Designing a minibinder for a RecX family regulator

The target is a RecX family transcriptional regulator from Staphylococcaceae, possibly a single domain of it.

Target sequence: MLKITKLEVQKKNKERLNLFINNEFEMGIDQATYIYFNLRKDLEITKSKLQEIKDYDQYRQALNQAIVYLSHKKRTKYEVEKYLTDKEYGSDLIDRVIEYCQSNKYIDHKDYIESLKNTILKTTDKGTYHFERVANEKGLGHDFV

Starting binder: NNESPEDKALRRRIIRENIPENRKMSKILRELTGGMSEEEMELADEIYGDPKESLTSILEKLAAADQ

Folding the sequences together gives this model.
Amino acid sequence: MLKITKLEVQKKNKERLNLFINNEFEMGIDQATYIYFNLRKDLEITKSKLQEIKDYDQYRQALNQAIVYLSHKKRTKYEVEKYLTDKEYGSDLIDRVIEYCQSNKYIDHKDYIESLKNTILKTTDKGTYHFERVANEKGLGHDFV
Amino acid sequence: NNESPEDKALRRRIIRENIPENRKMSKILRELTGGMSEEEMELADEIYGDPKESLTSILEKLAAADQ
């Protein structure tokens, strides 16, 4: 059994804590990790639980990076996935980030539909009728309404 | 200016939504874990702290750049 002996907020980044286990520094963690696991001084945890904490904290790091990436410019699901893959995050973790972003509408079908509409309108004489036909062929027809 | 008004509103919403929540959480956390002097916190950051900038600080800079 491992024991959490101290948790303290960092000075330069008050959104992170220093986690101490058995009186030794273990790692910095995000505040969301602290809350999610209800961590506190004197809590006893297994090595397996410590690994769960580490894995979740990696997810929060990836999510924070995705939020920054999305805050610079509109991004598609594919762009966010590629961005995180290039940072060597695992696919299960990336899927979790994508789910969060979709749930908060940070990445959305309608953004893709608008890009497709604008491309078709600029590159074809057929206009709105063609866009609706292509969108229906891609299974996006009910997203316009 | 290549960005549509809708796209600009989206990224500004993302910025706006994530700053207040992170500040609220950080305030609660400091209240629960407080008790260190400024000198103790500075030393702990030198030994154990990450060089990472906080999400809130990054988002505030992005919000200011749109002004």
């Amino acid at each position: 059994m491992l024991k959490i002996t101290k948790l303290e907020v960092q000075k330069k980044n008050k959104e992170r804590l220093n986690l101490f286990i058995n009186n030794e520094f273990e790692m910095g963690i995000d505040q969301a990790t602290y809350i999610y696991f209800n961590l506190r001084k004197d809590l006893e945890i297994t090595k397996s639980k410590l690994q769960e904490i580490k894995d979740y904290d990696q997810y929060r790091q990836a999510l924070n990076q995705a939020i920054v990436y999305l805050s610079h410019k509109k991004r598609t699901k594919y762009e966010v996935e590629k961005y995180l893959t290039d940072k060597e995050y695992g696919s299960d973790l990336i899927d979790r980030v994508i789910e969060y972003c979709q749930s908060n509408k940070y990445i959305d079908h309608k953004d893709y539909i608008e890009s497709l509409k604008n491309t078709i309108l600029k590159t074809t004489d057929k206009g709105t009728y063609h866009f609706e036909r292509v969108a229906n062929e891609k299974g996006l027809g009910h997203d316009f309404v | 200016n290549n960005e549509s008004p809708e796209d600009k509103a989206l990224r500004r919403r993302i910025i706006r939504e994530n700053i207040p929540e992170n500040r609220k959480m950080s305030k609660i956390l400091r209240e629960l874990t407080g008790g260190m002097s400024e000198e103790e916190m500075e030393l702990a950051d030198e030994i154990y702290g990450d060089p990472k900038e906080s999400l809130t600080s990054i988002l505030e800079k992005l919000a200011a750049a749109d002004q």

Every structure and outcome here is a computed prediction, and none rests on measured binding.

Q: In trial 1, is I14N+L32H predicted to improve binding, or is it a liability?

A: It's a large predicted liability, leaving the binder without a reliable placement. In the parent, here the starting design, Ile14 of the first helix rests against target Leu70 and Tyr106, while Leu32 grazes target Tyr34. Polar replacements probably suit these greasy surfaces poorly, though neither is tested alone.

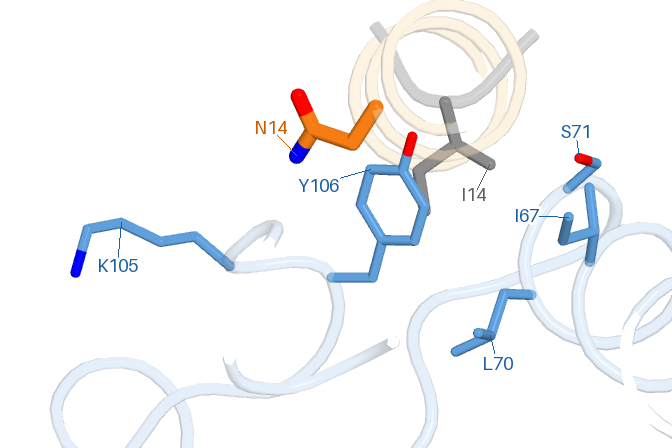
I14N overlaid on the parent's pose near target Leu70 and Tyr106, with the old side chain gray, the new one orange and target residues blue. Throughout, dashed lines are the polar contacts of just the one model drawn; the text goes by what most predictions agree on, which may be fewer bonds.

Q: What consequence does E17I+N22F have for modelled binding in trial 2?

A: Modelled binding becomes much weaker. In the first helix, Ile17 cannot make the hydrogen bond that Glu17 offers target Tyr106, and binder Arg13 also loses its hold on that ring. Phe22 merely keeps the backbone hydrogen bond to target Gln31, finding no new partner for its bulk.

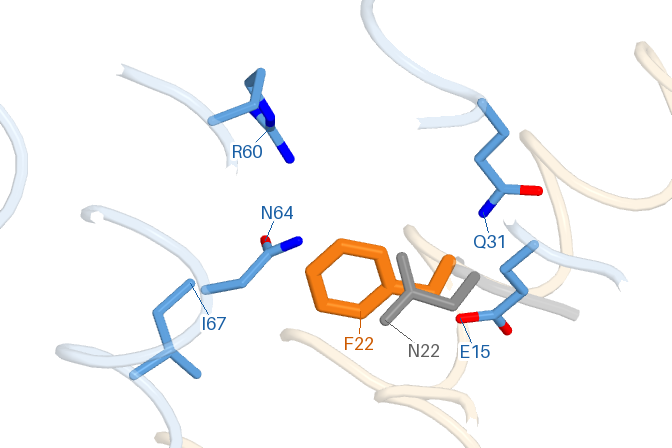
N22F near target Glu15, Gln31 and Arg60.

Q: What is the computed verdict on N22R+M25E in trial 3: a help, a hindrance, or neither?

A: A predicted help, and this design becomes the parent. Arg22 retains the backbone bond to target Gln31 and adds salt bridges to target Glu15 and Asp30. Glu25, a helical turn away, lies against target Gln31, Ala32 and Ile35 as methionine does, but also hydrogen-bonds to Gln31 and pairs with target Arg60. Each newcomer has a like-charged neighbor too, so the gain plausibly comes from completing a network of alternating charges.

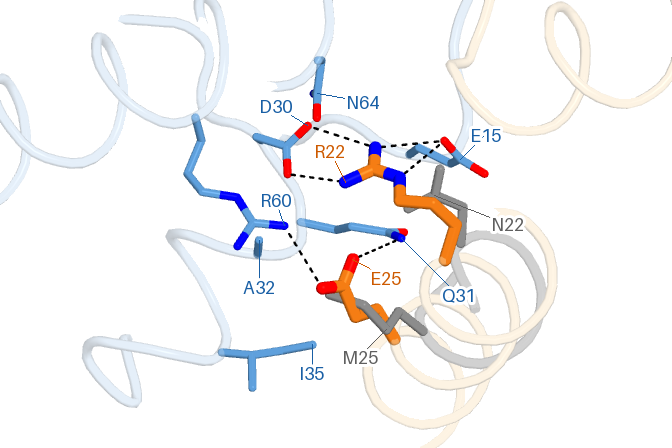
N22R+M25E among target Glu15, Asp30, Gln31 and Arg60.

Q: Is R22H+E38Y, in trial 4, expected to be deleterious to binding?

A: Yes, severely so in the prediction, which finds no dependable binding arrangement. Histidine is shorter than arginine and mostly uncharged, so it probably cannot bridge target Glu15 and Asp30. Loop residue Glu38 only brushes target Lys11 and Lys14, but its replacement may contribute.

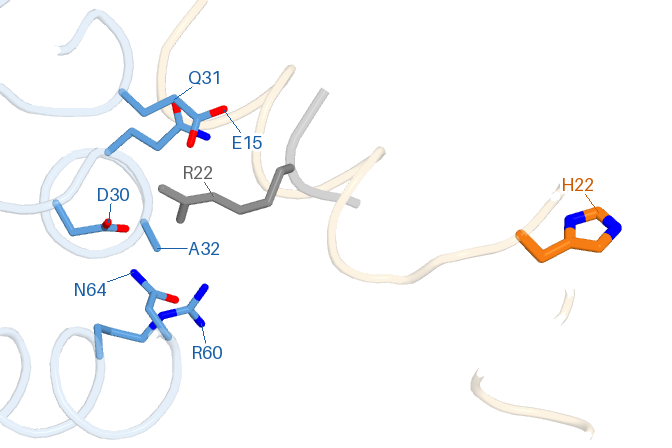
R22H overlaid on the parent's pose near target Glu15 and Asp30.

Q: Does trial 5, E17L+L55Y, improve predicted binding, or is it a liability?

A: It's a predicted liability. Leu17 gives up the hydrogen bond to target Tyr106. Tyr55, in the second helix, extends leucine's contact with target Asn64 to Gln65 and Val68, but binder Leu59 loses touch with target Ile67. Both hydrophobic replacements at 17 accompany setbacks, suggesting that its polar bond matters.

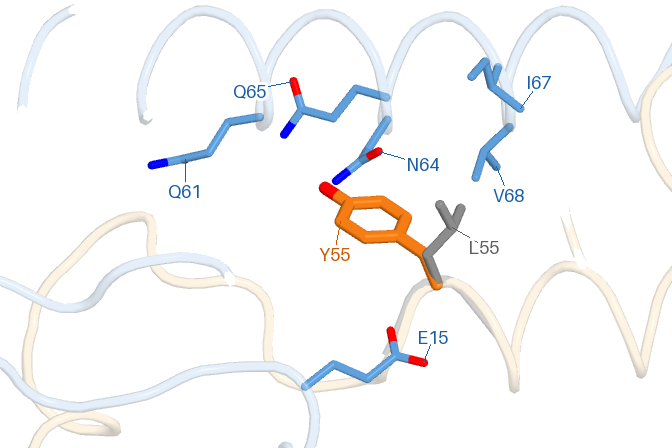
L55Y beside target Asn64, Gln65 and Val68.

Q: How does N18V+E40S affect computed binding in trial 6?

A: Computed binding is essentially unchanged, and the parent stays. In the first helix, Val18 keeps asparagine's contact with target Ile67 but drops its hydrogen bond to target Tyr106. In the long loop, Ser40 removes a negative charge beside target Glu8 and bonds to that residue through the backbone. A loss and a gain may be cancelling.

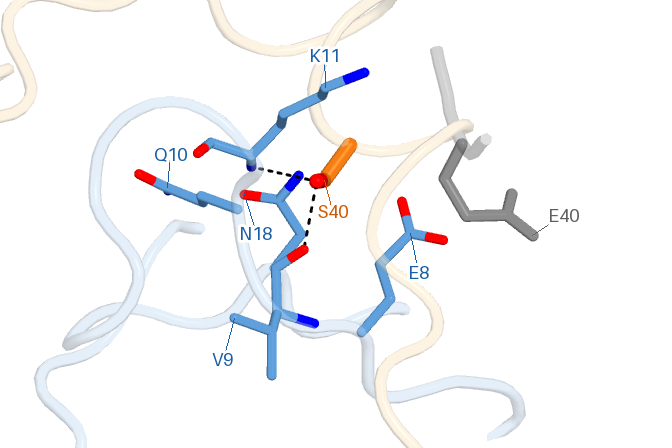
E40S near target Glu8 and Val9, with the parent overlaid on the new pose.

Q: Is E40R+Y48V+L59E, in trial 7, a predicted help, a hindrance, or neither?

A: A large hindrance in the model. Leu59 of the second helix leans on target Ile67, whereas Glu59 finds no lasting partner, as might be expected of a charge facing a hydrophobic surface. Arg40 swaps repulsion from target Glu8 for repulsion from target Lys14. Neither Tyr48 nor Val48 engages the target consistently, but nearby loop bonds to target Gln10 and Asn13 disappear.

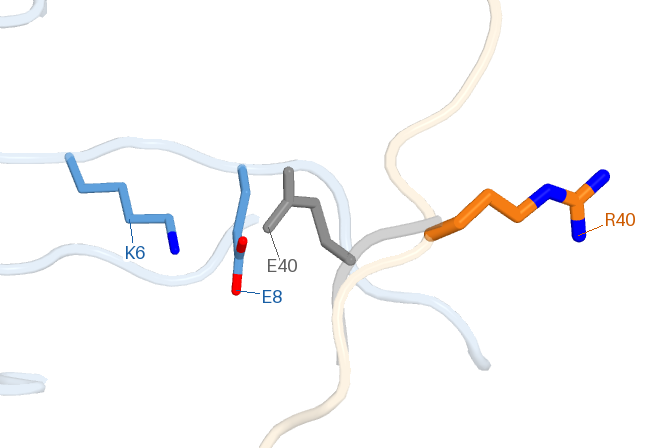
E40R with target Lys6 and Glu8.

Q: Does the model find K52E+S54R deleterious to binding in trial 8?

A: Yes, strongly, and it cannot settle on a bound position. In the parent's loop, Lys52 skims target Lys12 and Asn13, and Ser54 nestles against target Glu15. Arginine might seem a good partner for that glutamate, but it could crowd the spot where binder residues 55 and 56 form backbone bonds. The charge reversal at 52 could equally be responsible.

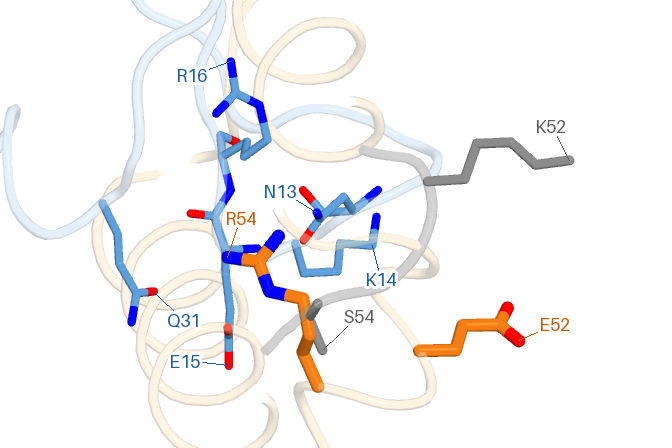
K52E+S54R overlaid on the parent's pose near target Asn13, Glu15 and Arg16.

Q: Should S26N+I58V, in trial 9, improve modelled binding or be a liability?

A: Neither; it's predicted to be neutral and is not kept. Asn26 in the first helix preserves serine's hydrogen bond to target Gln31 and adds one to the backbone of target Lys14. Val58 in the second helix meets target Val68 just as isoleucine does. Both swaps conserve the original chemistry.

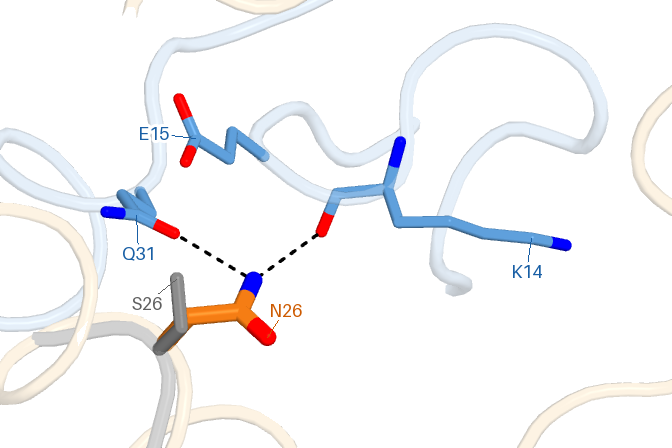
S26N with target Lys14 and Gln31.

Q: What is the expected consequence of N18L+E42L for binding in trial 10?

A: Predicted binding becomes weaker. Leu18 still touches target Ile67 but cannot hydrogen-bond to target Tyr106, and binder Asp7 loses its salt bridge to target Lys74. Loop position 42 has no stable contact before or after. Val18 comes with the same losses in a neutral trial, so they alone do not explain this decline.

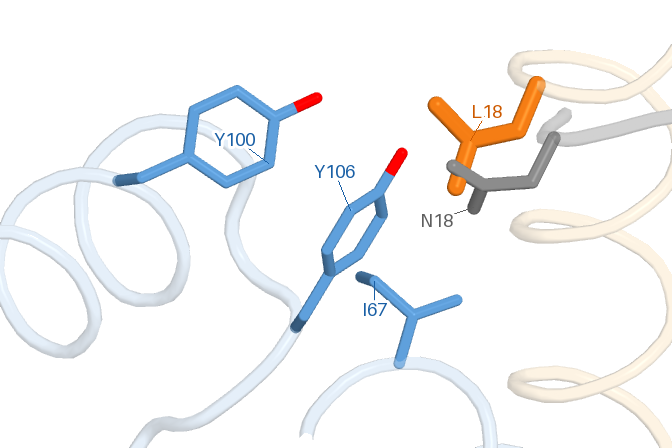
N18L near target Ile67 and Tyr106.

Q: How does the prediction judge I28D+E40R+E42L in trial 11: help, hindrance, or neither?

A: A predicted hindrance. Ile28 in the first helix makes a hydrophobic contact with target Ile35, which the short, charged Asp28 abandons. Arg40 leaves target Glu8 and reaches target Phe20, but sits near the like charge of target Lys6. Leu42 only grazes target Lys11. Lost packing and repulsion are both plausible causes.

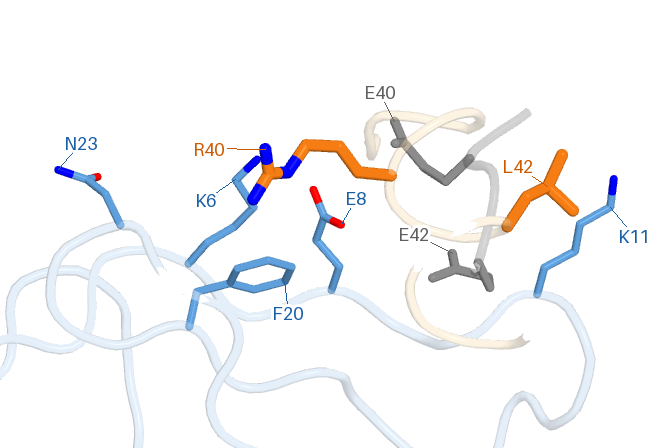
E40R+E42L near target Lys6, Lys11 and Phe20, with the parent overlaid on the new pose.

Q: In trial 12, is E3Q+R22D+P51L computed to be deleterious to binding?

A: Yes, greatly, and no trustworthy complex is predicted. Asp22 would put a negative charge where arginine pairs with target Glu15 and Asp30, making it a likely cause. However, the loop also loses Pro51, which rests on target Arg16 and bonds through its backbone to target Asn13. Glu3, near the binder's start, has only a fleeting contact with target Lys73.

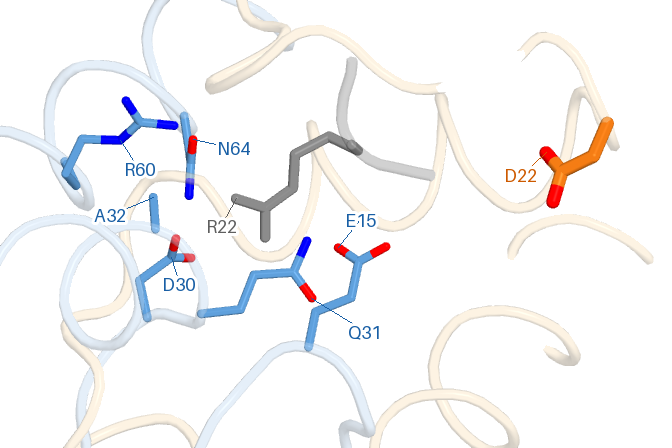
R22D overlaid on the parent's pose near target Glu15 and Asp30.

Q: Does P5K+S37I+E40S improve computed binding in trial 13, or is it a liability?

A: Neither; the prediction is neutral, so the parent remains. Position 5 stays clear of the target. In the loop, Ile37 turns a faint touch into packing against target Glu8 and Val9, while Ser40 sheds the charge clash and bonds to the backbone of target Val9 and Lys11. Binder Leu29, however, loses contact with Val9. Extra loop contacts need not bring a net gain.

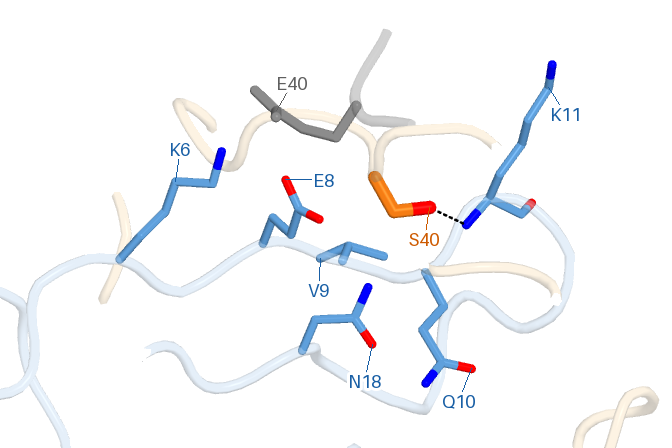
E40S beside target Glu8, Val9 and Lys11.

Q: What does T33D+E40D+E46D do to modelled binding in trial 14?

A: Modelled binding becomes far weaker, with the binder's position left uncertain. Thr33, ending the first helix, lightly touches target Val9, Leu17 and Tyr34, a hydrophobic patch that probably disfavors aspartate. Asp40 retains the charge that sits awkwardly by target Glu8, and loop residue Glu46 has no lasting contact to lose.

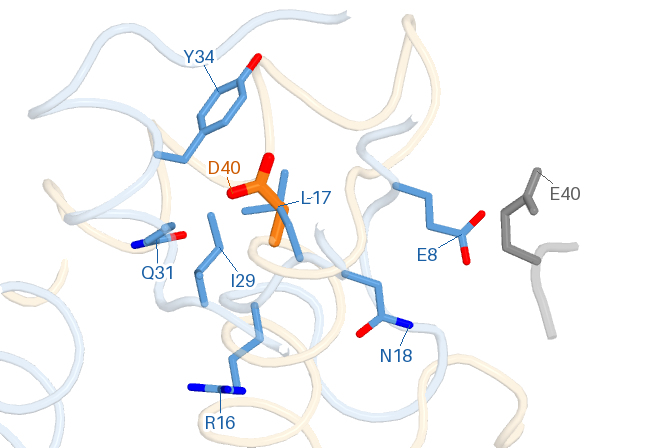
E40D overlaid on the parent's pose, with target Glu8, Arg16 and Leu17.

Q: What is the predicted verdict on P20K+E40S+A44S in trial 15: help, hindrance, or neither?

A: A computed help, and this design is the new parent. Ser40 removes the repulsion from target Glu8, now only skimming it. Ser44 gives up alanine's loop contact with target Phe25. Position 20 engages nothing, though replacing proline may steady the first helix. The contacts do not fully explain the gain, and E40S also appears in neutral trials.

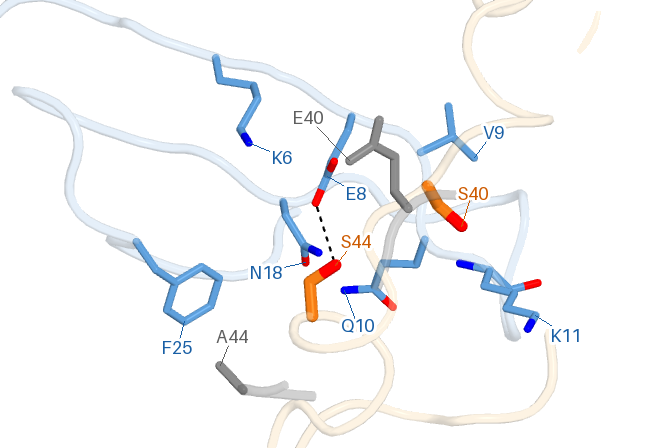
E40S+A44S with target Glu8 and Phe25.

Q: Is E25L+I28V+E53S predicted to be deleterious to binding in trial 16?

A: No, it is neutral in the model and is set aside. Leu25 still covers target Gln31, Ala32 and Ile35, losing both the salt bridge to target Arg60 and the repulsion from target Asp30. Val28 maintains the contact with Ile35, and loop residue Ser53 gains a backbone bond to target Asn13. Packing may matter more than charge at 25.

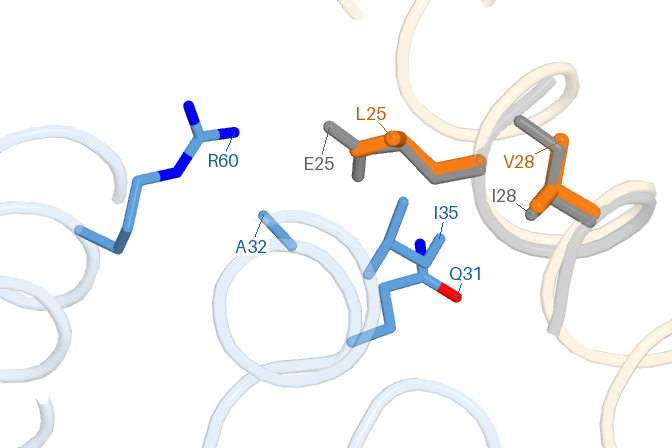
E25L+I28V near target Gln31, Ile35 and Arg60.

Q: In trial 17, is T33I+M41Y expected to improve binding, or is it a liability?

A: Neither; predicted binding holds level, and the parent stands. Ile33 adds target Leu17 to threonine's contact with target Tyr34, suiting that hydrophobic patch. In the loop, Tyr41 leans on target Glu8 but loses methionine's backbone bond to it and its contact with target Phe20. These effects may offset each other.

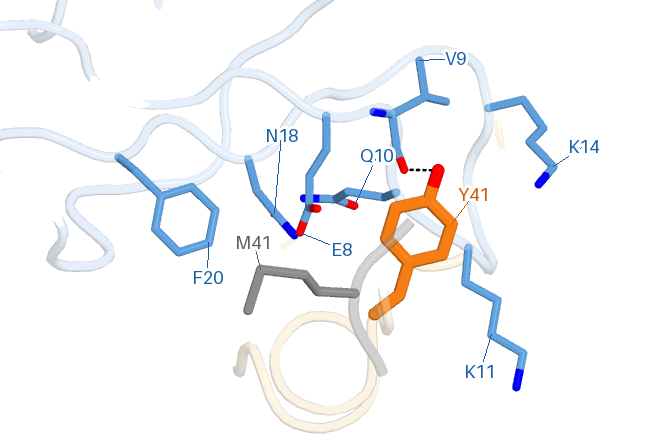
M41Y near target Glu8 and Phe20.

Q: What consequence does N1Q+M36E+D50E have for predicted binding in trial 18?

A: Practically none is predicted, and the mutations are not kept. Position 1 stays off the interface. In the loop, Glu36 loses methionine's contacts with target Leu7 and Glu8. Glu50 preserves aspartate's salt bridge to target Arg16 but not its hydrogen bond to target Gln10, while binder Asp45 gains a salt bridge to target Lys12. This loop appears able to trade contacts.

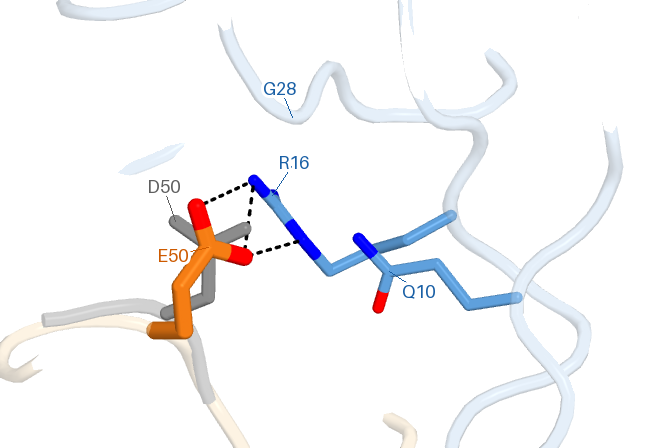
D50E with target Gln10 and Arg16.

The best design overall comes from trial 15 and carries P20K+N22R+M25E+E40S+A44S. It is predicted to bind better than the starting design, with a confidently modelled interface.

Final binder: NNESPEDKALRRRIIRENIKERRKESKILRELTGGMSEESMELSDEIYGDPKESLTSILEKLAAADQ

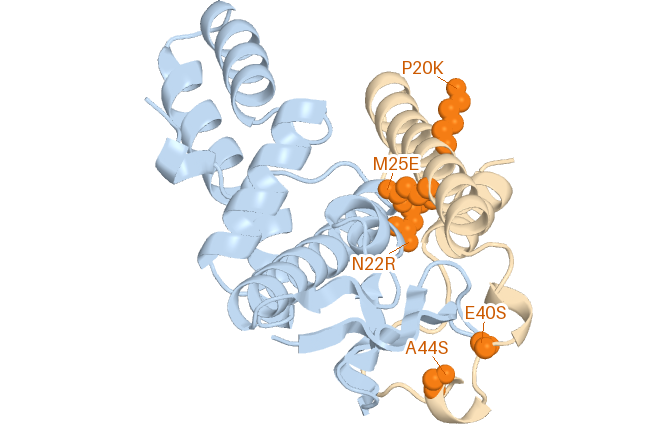
The final complex, with the target pale blue, the binder pale orange and side chains that differ from the start as orange spheres.

Because mutations are always tested together, advice on single positions is inferred. The predictions favor arginine at binder position 22, bridging target Glu15 and Asp30, with glutamate or leucine at 25 covering target Gln31, Ala32 and Ile35. They favor hydrophobic side chains at binder 14, 28, 58 and 59, facing target Leu70, Ile35, Val68 and Ile67 respectively, and an uncharged residue at 33 beside target Tyr34. Binder Glu17, and less clearly Asn18, serve as hydrogen-bonding partners for target Tyr106. In the loop, the models favor small serines at 40 and 54 and accept either acid at 50, opposite target Arg16.

The predictions argue against aromatic or acidic residues at binder 22, greasy ones at 17, arginine at 40 or 54, and polar or charged replacements at 14, 28 and 59.